The target is a SUI1 domain-containing protein from Papaver: MLDELNLRLSFGDDPFGEKDNFSGKRAAKSKGTYVHLRIHKRKGKRCLTTVEGLNPELNLENILKEFKKSFCCNGNVAQDKELGKVIQLQGDQRKNVLDSLVRAGVSDKEDIKIHGY

The starting binder is a nanobody (VHH), numbered sequentially along its chain: QVQLVESGGGLVQAGGSLTLSCVASGRNLSNYAFGWFRQAPGKEREFVAAIIWSIGSTNYADSVKGRFTISRDDAKNTVYLQMNSLKPEETAVYYCAAVALFANVYDPEEYQYWGQGTQVTVSS

In silico complex, binder last:
């Protein structure tokens, strides 16, 4: 009943739970569950979209398969030492990914951050 | 490959509450989203709520937000719909349904597996 989306409570507005004078310092709050959509320039006019922060319980290979089919693009799942598994897609797919995540019920629009351009 | 059996329907007074259950059987329920839909006589099925099994994310039709709650119990392979403050216009057959992830959870035409339905009647 409670405590679920404490994401809202810990986001900037947690007057006592989050004294950053906590030893073992956690610069990133443990509850930041945003999905980040980023664009990265390549040579020429080409670009790459990365999708970070998807819930690790999701089957990212199945998600990638669906994205490649729906967006008619190439892609892969890359392992990043700091970010974990990240989906990479050819082209600027940020709007397409946002729409798909929302339509599939995986994320609310407010929990998705679009970066770049 | 997923079988769904609803229960918990019945007659309830306006303003009352009812909990529907949907027992799911099949492999890899974590690969599915589960939805509740309802169909009043002479009308099309309409979306009520959905939950993504693996991550617990929930979505609701605007008309039921704040009154209905969808949840799941991993141990019992069961999806629940708690319906509070019921209105007479919510009288309908309620269906549990399942769809592979990344389908449009709001569109009944995309759901692959359906239960037989359970009648909910809300009297004035």
């Amino acid at each position: 009943m409670l405590d679920e989306l404490n994401l809202r409570l810990s986001f900037g507005d947690d007057p006592f739970g989050e004294k950053d004078n906590f030893s073992g310092k956690r610069a990133a709050k443990s509850k930041g569950t945003y999905v980040h959509l980023r664009i990265h320039k390549r040579k020429g006019k080409r670009c790459l979209t990365t999708v970070e922060g998807l819930n690790p319980e999701l089957n990212l290979e199945n998600i990638l398969k669906e994205f490649k089919k729906s967006f008619c693009c190439n892609g892969n799942v890359a392992q990043d030492k700091e970010l974990g598994k990240v989906i990479q897609l050819q082209g600027d797919q940020r709007k397409n990914v946002l729409d798909s995540l929302v339509r599939a019920g995986v994320s609310d629009k407010e929990d998705i951050k679009i970066h770049g351009y | 490959q997923v079988q769904l059996v609803e229960s918990g329907g019945g007659l309830v007074q306006a303003g009352g509450s009812l909990t529907l259950s949907c027992v799911a059987s099949g492999r890899n329920l974590s690969n599915y989203a589960f939805g509740w839909f309802r169909q009043a006589p002479g009308k099309e099925r309409e979306f009520v709520a959905a939950i993504i099994w693996s991550i617990g994310s929930t979505n609701y039709a605007d008309s039921v937000k704040g009154r209905f709650t969808i949840s799941r119990d991993d141990a019992k392979n069961t999806v629940y719909l708690q319906m509070n403050s019921l209105k007479p216009e919510e009288t309908a057959v309620y269906y549990c349904a399942a769809v592979a992830l990344f389908a449009n959870v709001y569109d009944p035409e995309e759901y692959q597996y359906w239960g037989q339905g359970t009648q909910v009647t809300v009297s004035s």

All structures and binding outcomes here are computational predictions, and none has been measured.

With S54R and Y106W in place, predicted binding falls relative to the starting design, which remains the reference. Binder S54 in CDR2 only grazes target E57 and L58, while Y106 in CDR3 rests against target R103. Both replacements are bulkier, but the variant cannot be placed reliably, so the loss cannot be traced to either.

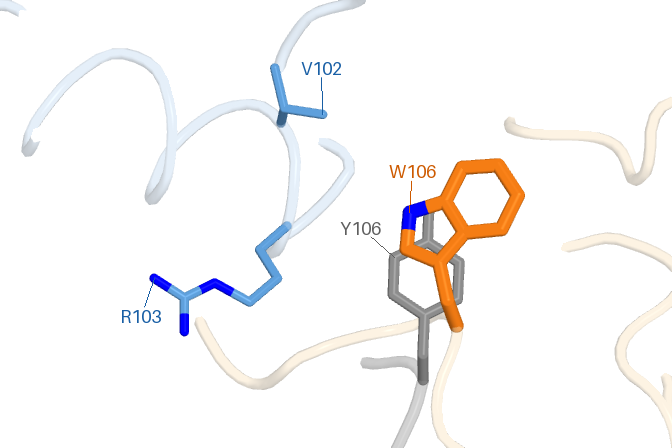
Y106W near target V102 and R103, with the old side chain gray, the new one orange and target residues blue. Only one of the repeated predictions is pictured each time, with dashes for its possible hydrogen bonds; only those that persist from model to model count as bonds in the text.

For the variant carrying V105H and Y106L, predicted affinity decreases sharply. In the reference, binder V105 forms a backbone-to-backbone hydrogen bond with target R103 and touches A104. The variant's position is uncertain. A larger, polar histidine may fit poorly so close to the target backbone, and leucine removes the ring beside R103.

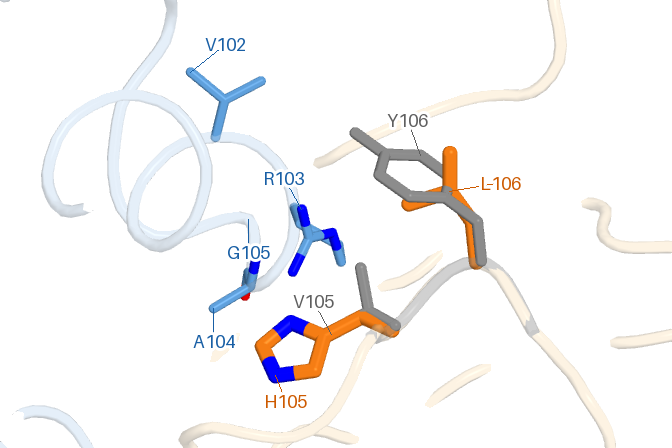
V105H and Y106L laid onto the earlier pose, with target V102, R103, A104 and G105.

In the S57A and A103G variant, the modelled interaction is strengthened, and this becomes the reference. Binder position 57 in CDR2 skims target G105 and V106 both before and after, as position 103 in CDR3 does target R103 and A104. Both side chains shrink, but the contacts explain neither the gain nor which substitution supplies it.

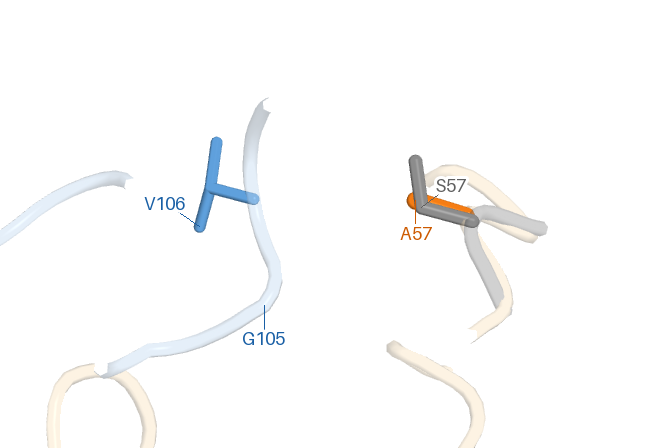
S57A beside target G105 and V106.

With N104S, the binder's hold on the target is expected to stay about the same, so the reference is kept. N104 in CDR3 leans on target R103, which the shorter serine hardly reaches, while binder I52 gains contact with target V106. The asparagine appears dispensable.

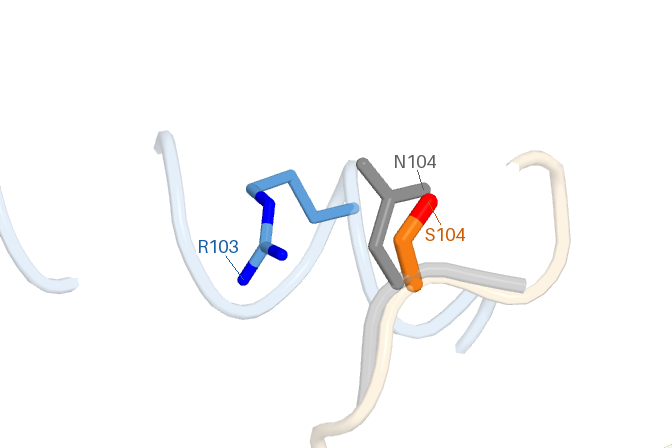
N104S beside target R103.

The I52F and F102L variant is predicted to bind much worse. In the reference, binder I52 in CDR2 lies against target G105, and F102 in CDR3 occupies a largely hydrophobic patch formed by target I63, F67, S100, L101, A104 and V106. No dependable placement emerges, leaving the effects of adding one ring and removing another unresolved.

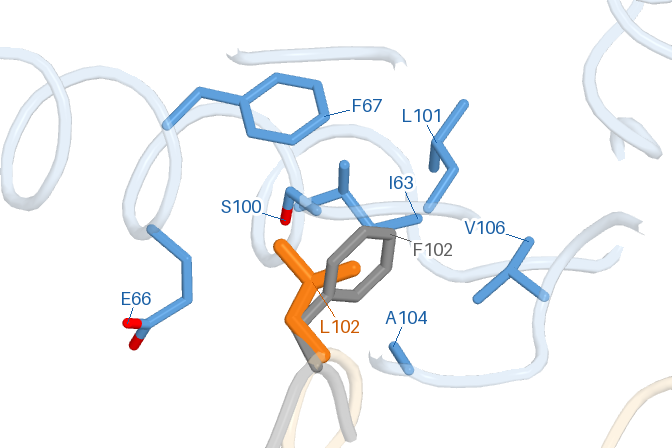
F102L among target I63, E66, F67, S100, L101, A104 and V106.

After V99A and F102M, computed binding is greatly reduced. Binder V99 in CDR3 has no consistent target contact, whereas F102 fills the hydrophobic patch. The variant's binding mode is unclear. Trimming V99 could disturb the loop's internal support, but that cannot be separated from the change at 102.

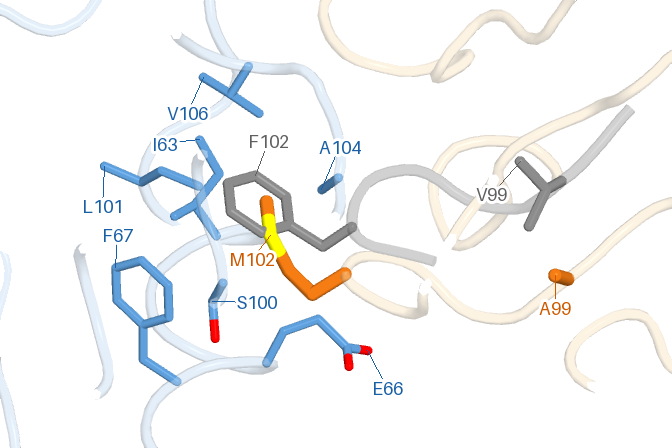
F102M and V99A, with target I63, E66, F67, S100, L101, A104 and V106.

With I52V in place, predicted binding rises, and the variant becomes the reference. Valine keeps the contact with target G105 despite having one carbon fewer, and binder I55 now reaches target V106. The smaller side chain may let CDR2 settle differently against this target loop.

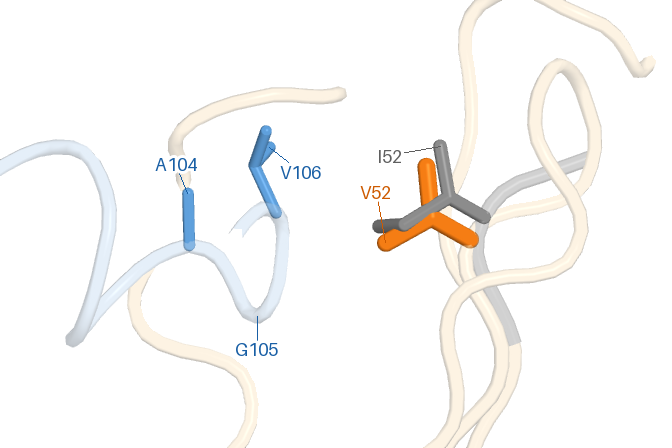
I52V beside target A104, G105 and V106.

For the variant combining I55Y and L101R, predicted affinity drops steeply. Binder I55 in CDR2 nestles among target N55, E57, L58 and V106, and binder L101 in CDR3 brushes L58 and V106. The pair brings a large ring and a charge near these two hydrophobic target residues, though no trustworthy pose shows how either sits.

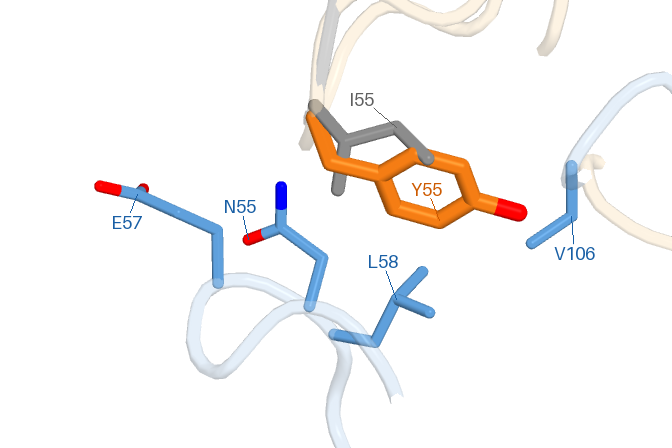
I55Y laid onto the earlier pose, with target N55, E57, L58 and V106.

In the L101W variant, the modelled interaction is weakened. Where leucine lightly touched target L58 and V106, tryptophan lies against the helical residues N62, I63 and E66, and the binder shifts. Binder S54 gains a backbone hydrogen bond to target N62, and I55 trades target N55 and E57 for N59 and I63. Binder V52 loses target G105. The new contacts apparently fail to compensate for the displaced CDR2.

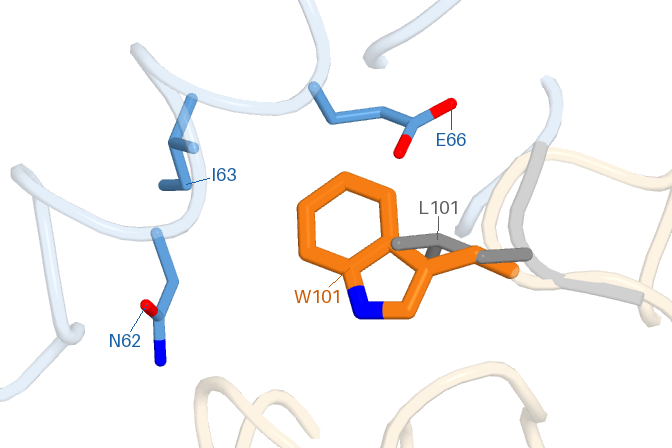
L101W with the old binder laid onto the new pose, beside target N62, I63 and E66.

With F102M and Y106F, the binder's hold is expected to tighten greatly, and this becomes the reference. Binder M102 keeps target I63, F67, L101 and A104, adds E66 and S100 relative to the preceding reference, and gives up V106. F106 stays against target R103 without the hydroxyl, while binder N59 stops packing against target G105. Flexible methionine may follow the helical surface well, but neither substitution is isolated. Since F102M also appeared in the poor V99A variant, its partner or background evidently matters.

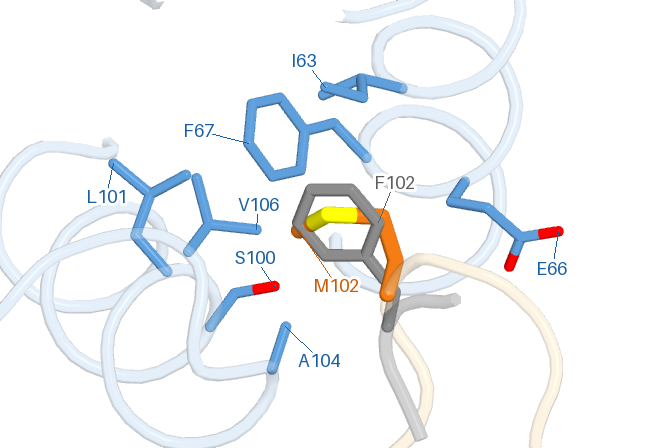
F102M among target I63, E66, F67, S100, L101, A104 and V106.

The S54D variant is predicted to bind much worse. Like serine, aspartate makes only glancing contact with target E57 and L58. Repulsion between the new negative charge and E57 is a plausible cause, which would require little direct contact.

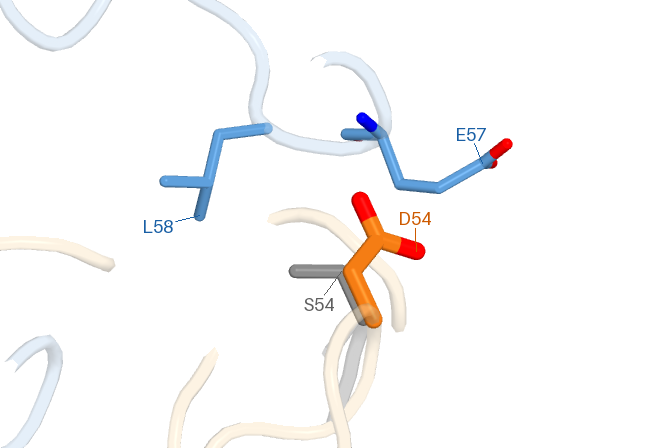
S54D beside target E57 and L58.

After I55Y alone, computed binding is greatly reduced. Tyrosine retains isoleucine's contacts with target N55, L58 and V106 but loses E57. A compact, branched side chain seems to suit this spot better than a broad ring, and this substitution could account for the earlier loss alongside L101R.

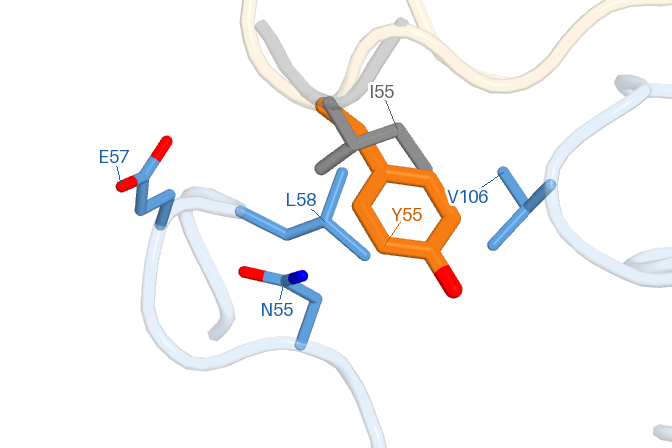
I55Y among target N55, E57, L58 and V106.

With N31D and V52L in place, predicted binding stays level, and the reference is unchanged. Binder position 31 in CDR1 goes from a faint touch on target N62 to a hydrogen bond with target N59. L52 keeps target G105 and adds V106, which binder I55 loses. The V106 contact thus merely changes hands, and the hydrogen bond brings no net gain in this pairing.

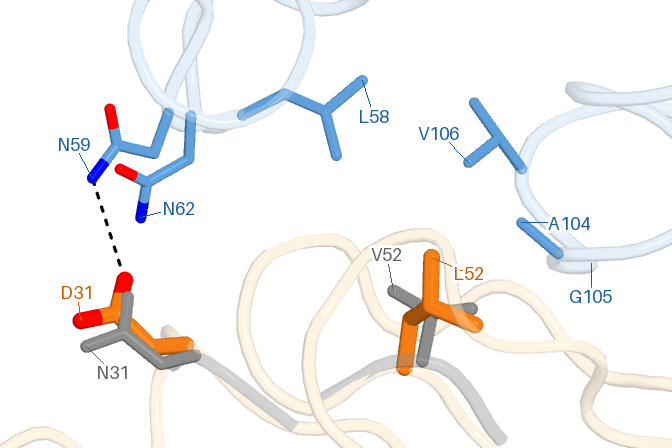
V52L and N31D, with target L58, N59, N62, A104, G105 and V106.

For the V105D variant, predicted affinity decreases sharply. Valine provides the backbone hydrogen bond to target R103 and a nonpolar contact with A104, and with aspartate the complex cannot be modelled reliably. Although an arginine is nearby, placing a charge against A104 is probably costly.

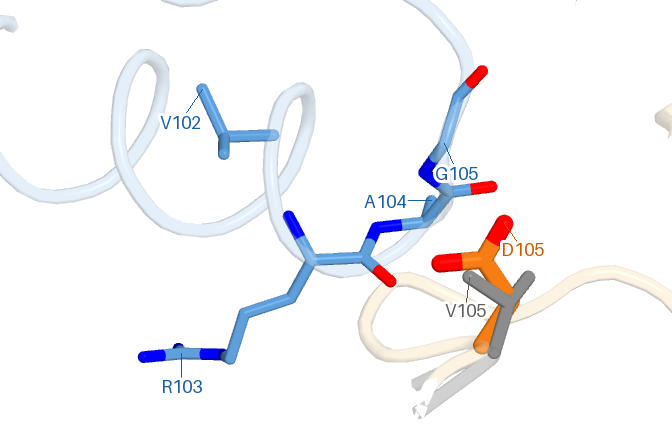
V105D laid onto the earlier pose, with target V102, R103, A104 and G105.

In the V105Y and F106W variant, the modelled interaction is severely weakened. Both substitutions enlarge the stretch of CDR3 that meets target R103 and A104, and the resulting placement is uncertain. Crowding is plausible, and both resemble earlier losing changes, but their shares are unknown.

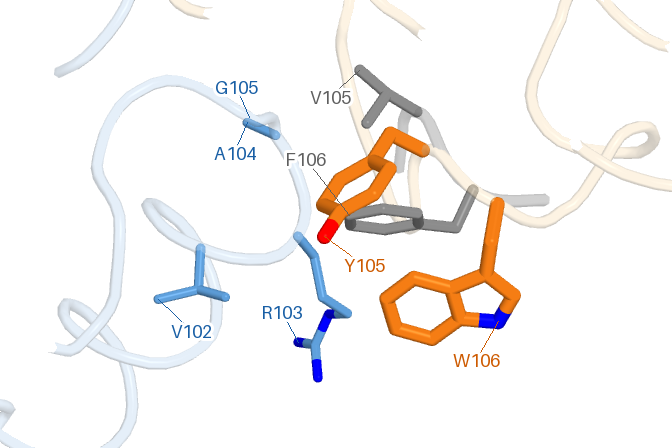
V105Y and F106W laid onto the earlier pose, with target V102, R103, A104 and G105.

With S54V and M102L, the binder's hold is expected to remain about the same, so the reference stands. Binder V54 makes firmer contact with target E57 than serine did, while I55 loses that contact. L102 keeps target I63, E66, F67 and A104 but misses S100 and L101. Leucine is therefore tolerated in this setting, which casts suspicion on I52F in the earlier pairing with F102L.

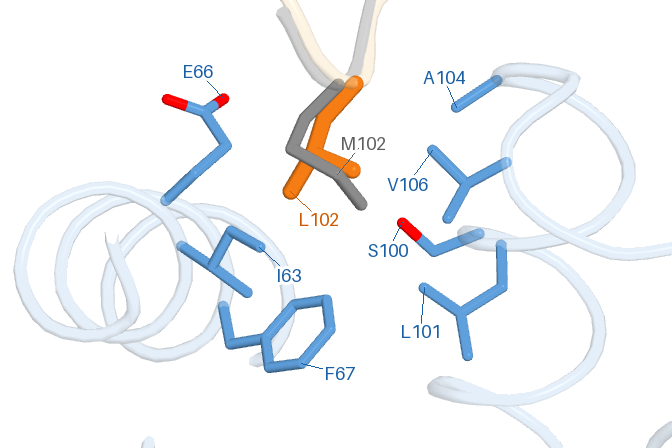
M102L among target I63, E66, F67, S100, L101, A104 and V106.

The S54L and F106L variant is predicted to bind much worse. Binder L54 presses against target E57 and L58, which serine only grazed, and I55 again loses E57. L106 no longer holds a steady target contact, whereas phenylalanine lay against R103. An aromatic face suits arginine's flat, charged end, so losing the ring is a plausible cause, though S54L may contribute.

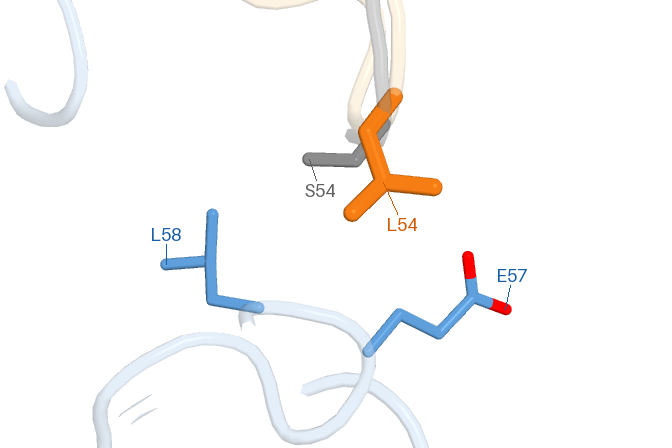
S54L beside target E57 and L58.

The best design carries I52V, S57A, F102M, A103G and Y106F. It is predicted to bind far better than the starting nanobody, with a confidently modelled interface: QVQLVESGGGLVQAGGSLTLSCVASGRNLSNYAFGWFRQAPGKEREFVAAIVWSIGATNYADSVKGRFTISRDDAKNTVYLQMNSLKPEETAVYYCAAVALMGNVFDPEEYQYWGQGTQVTVSS

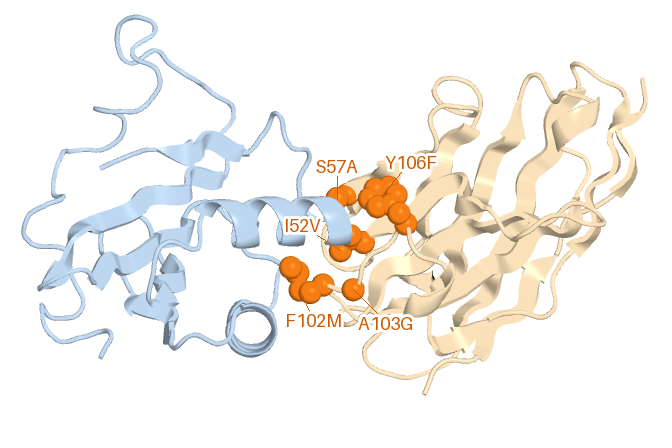
The final complex, with the target pale blue, the binder pale orange and side chains that differ from the start as orange spheres.

For this target, the predictions favor a hydrophobic side chain at binder position 102 reaching the helical patch around target I63, F67, L101 and A104. Methionine paired with F106 does best, and leucine is tolerated alongside S54V. At target R103 and A104, they favor binder V105 with its backbone hydrogen bond, followed by phenylalanine or tyrosine at 106. Every variant that replaces V105, or puts leucine or tryptophan at 106, fares worse, although only V105D is isolated. Binder N104 also touches R103 but can give way to serine.

Along the target loops, the predictions favor compact aliphatic residues in CDR2: V52 against target G105, and I55 against target N55, E57, L58 and V106. Binder N59 adds a hydrogen bond to the backbone of target G105, and the small A57 and G103 of the binder help as a pair. Position 54 does best small and uncharged. The clearest things to avoid are aspartate at binder 54 or 105, tyrosine at 55 and tryptophan at 101.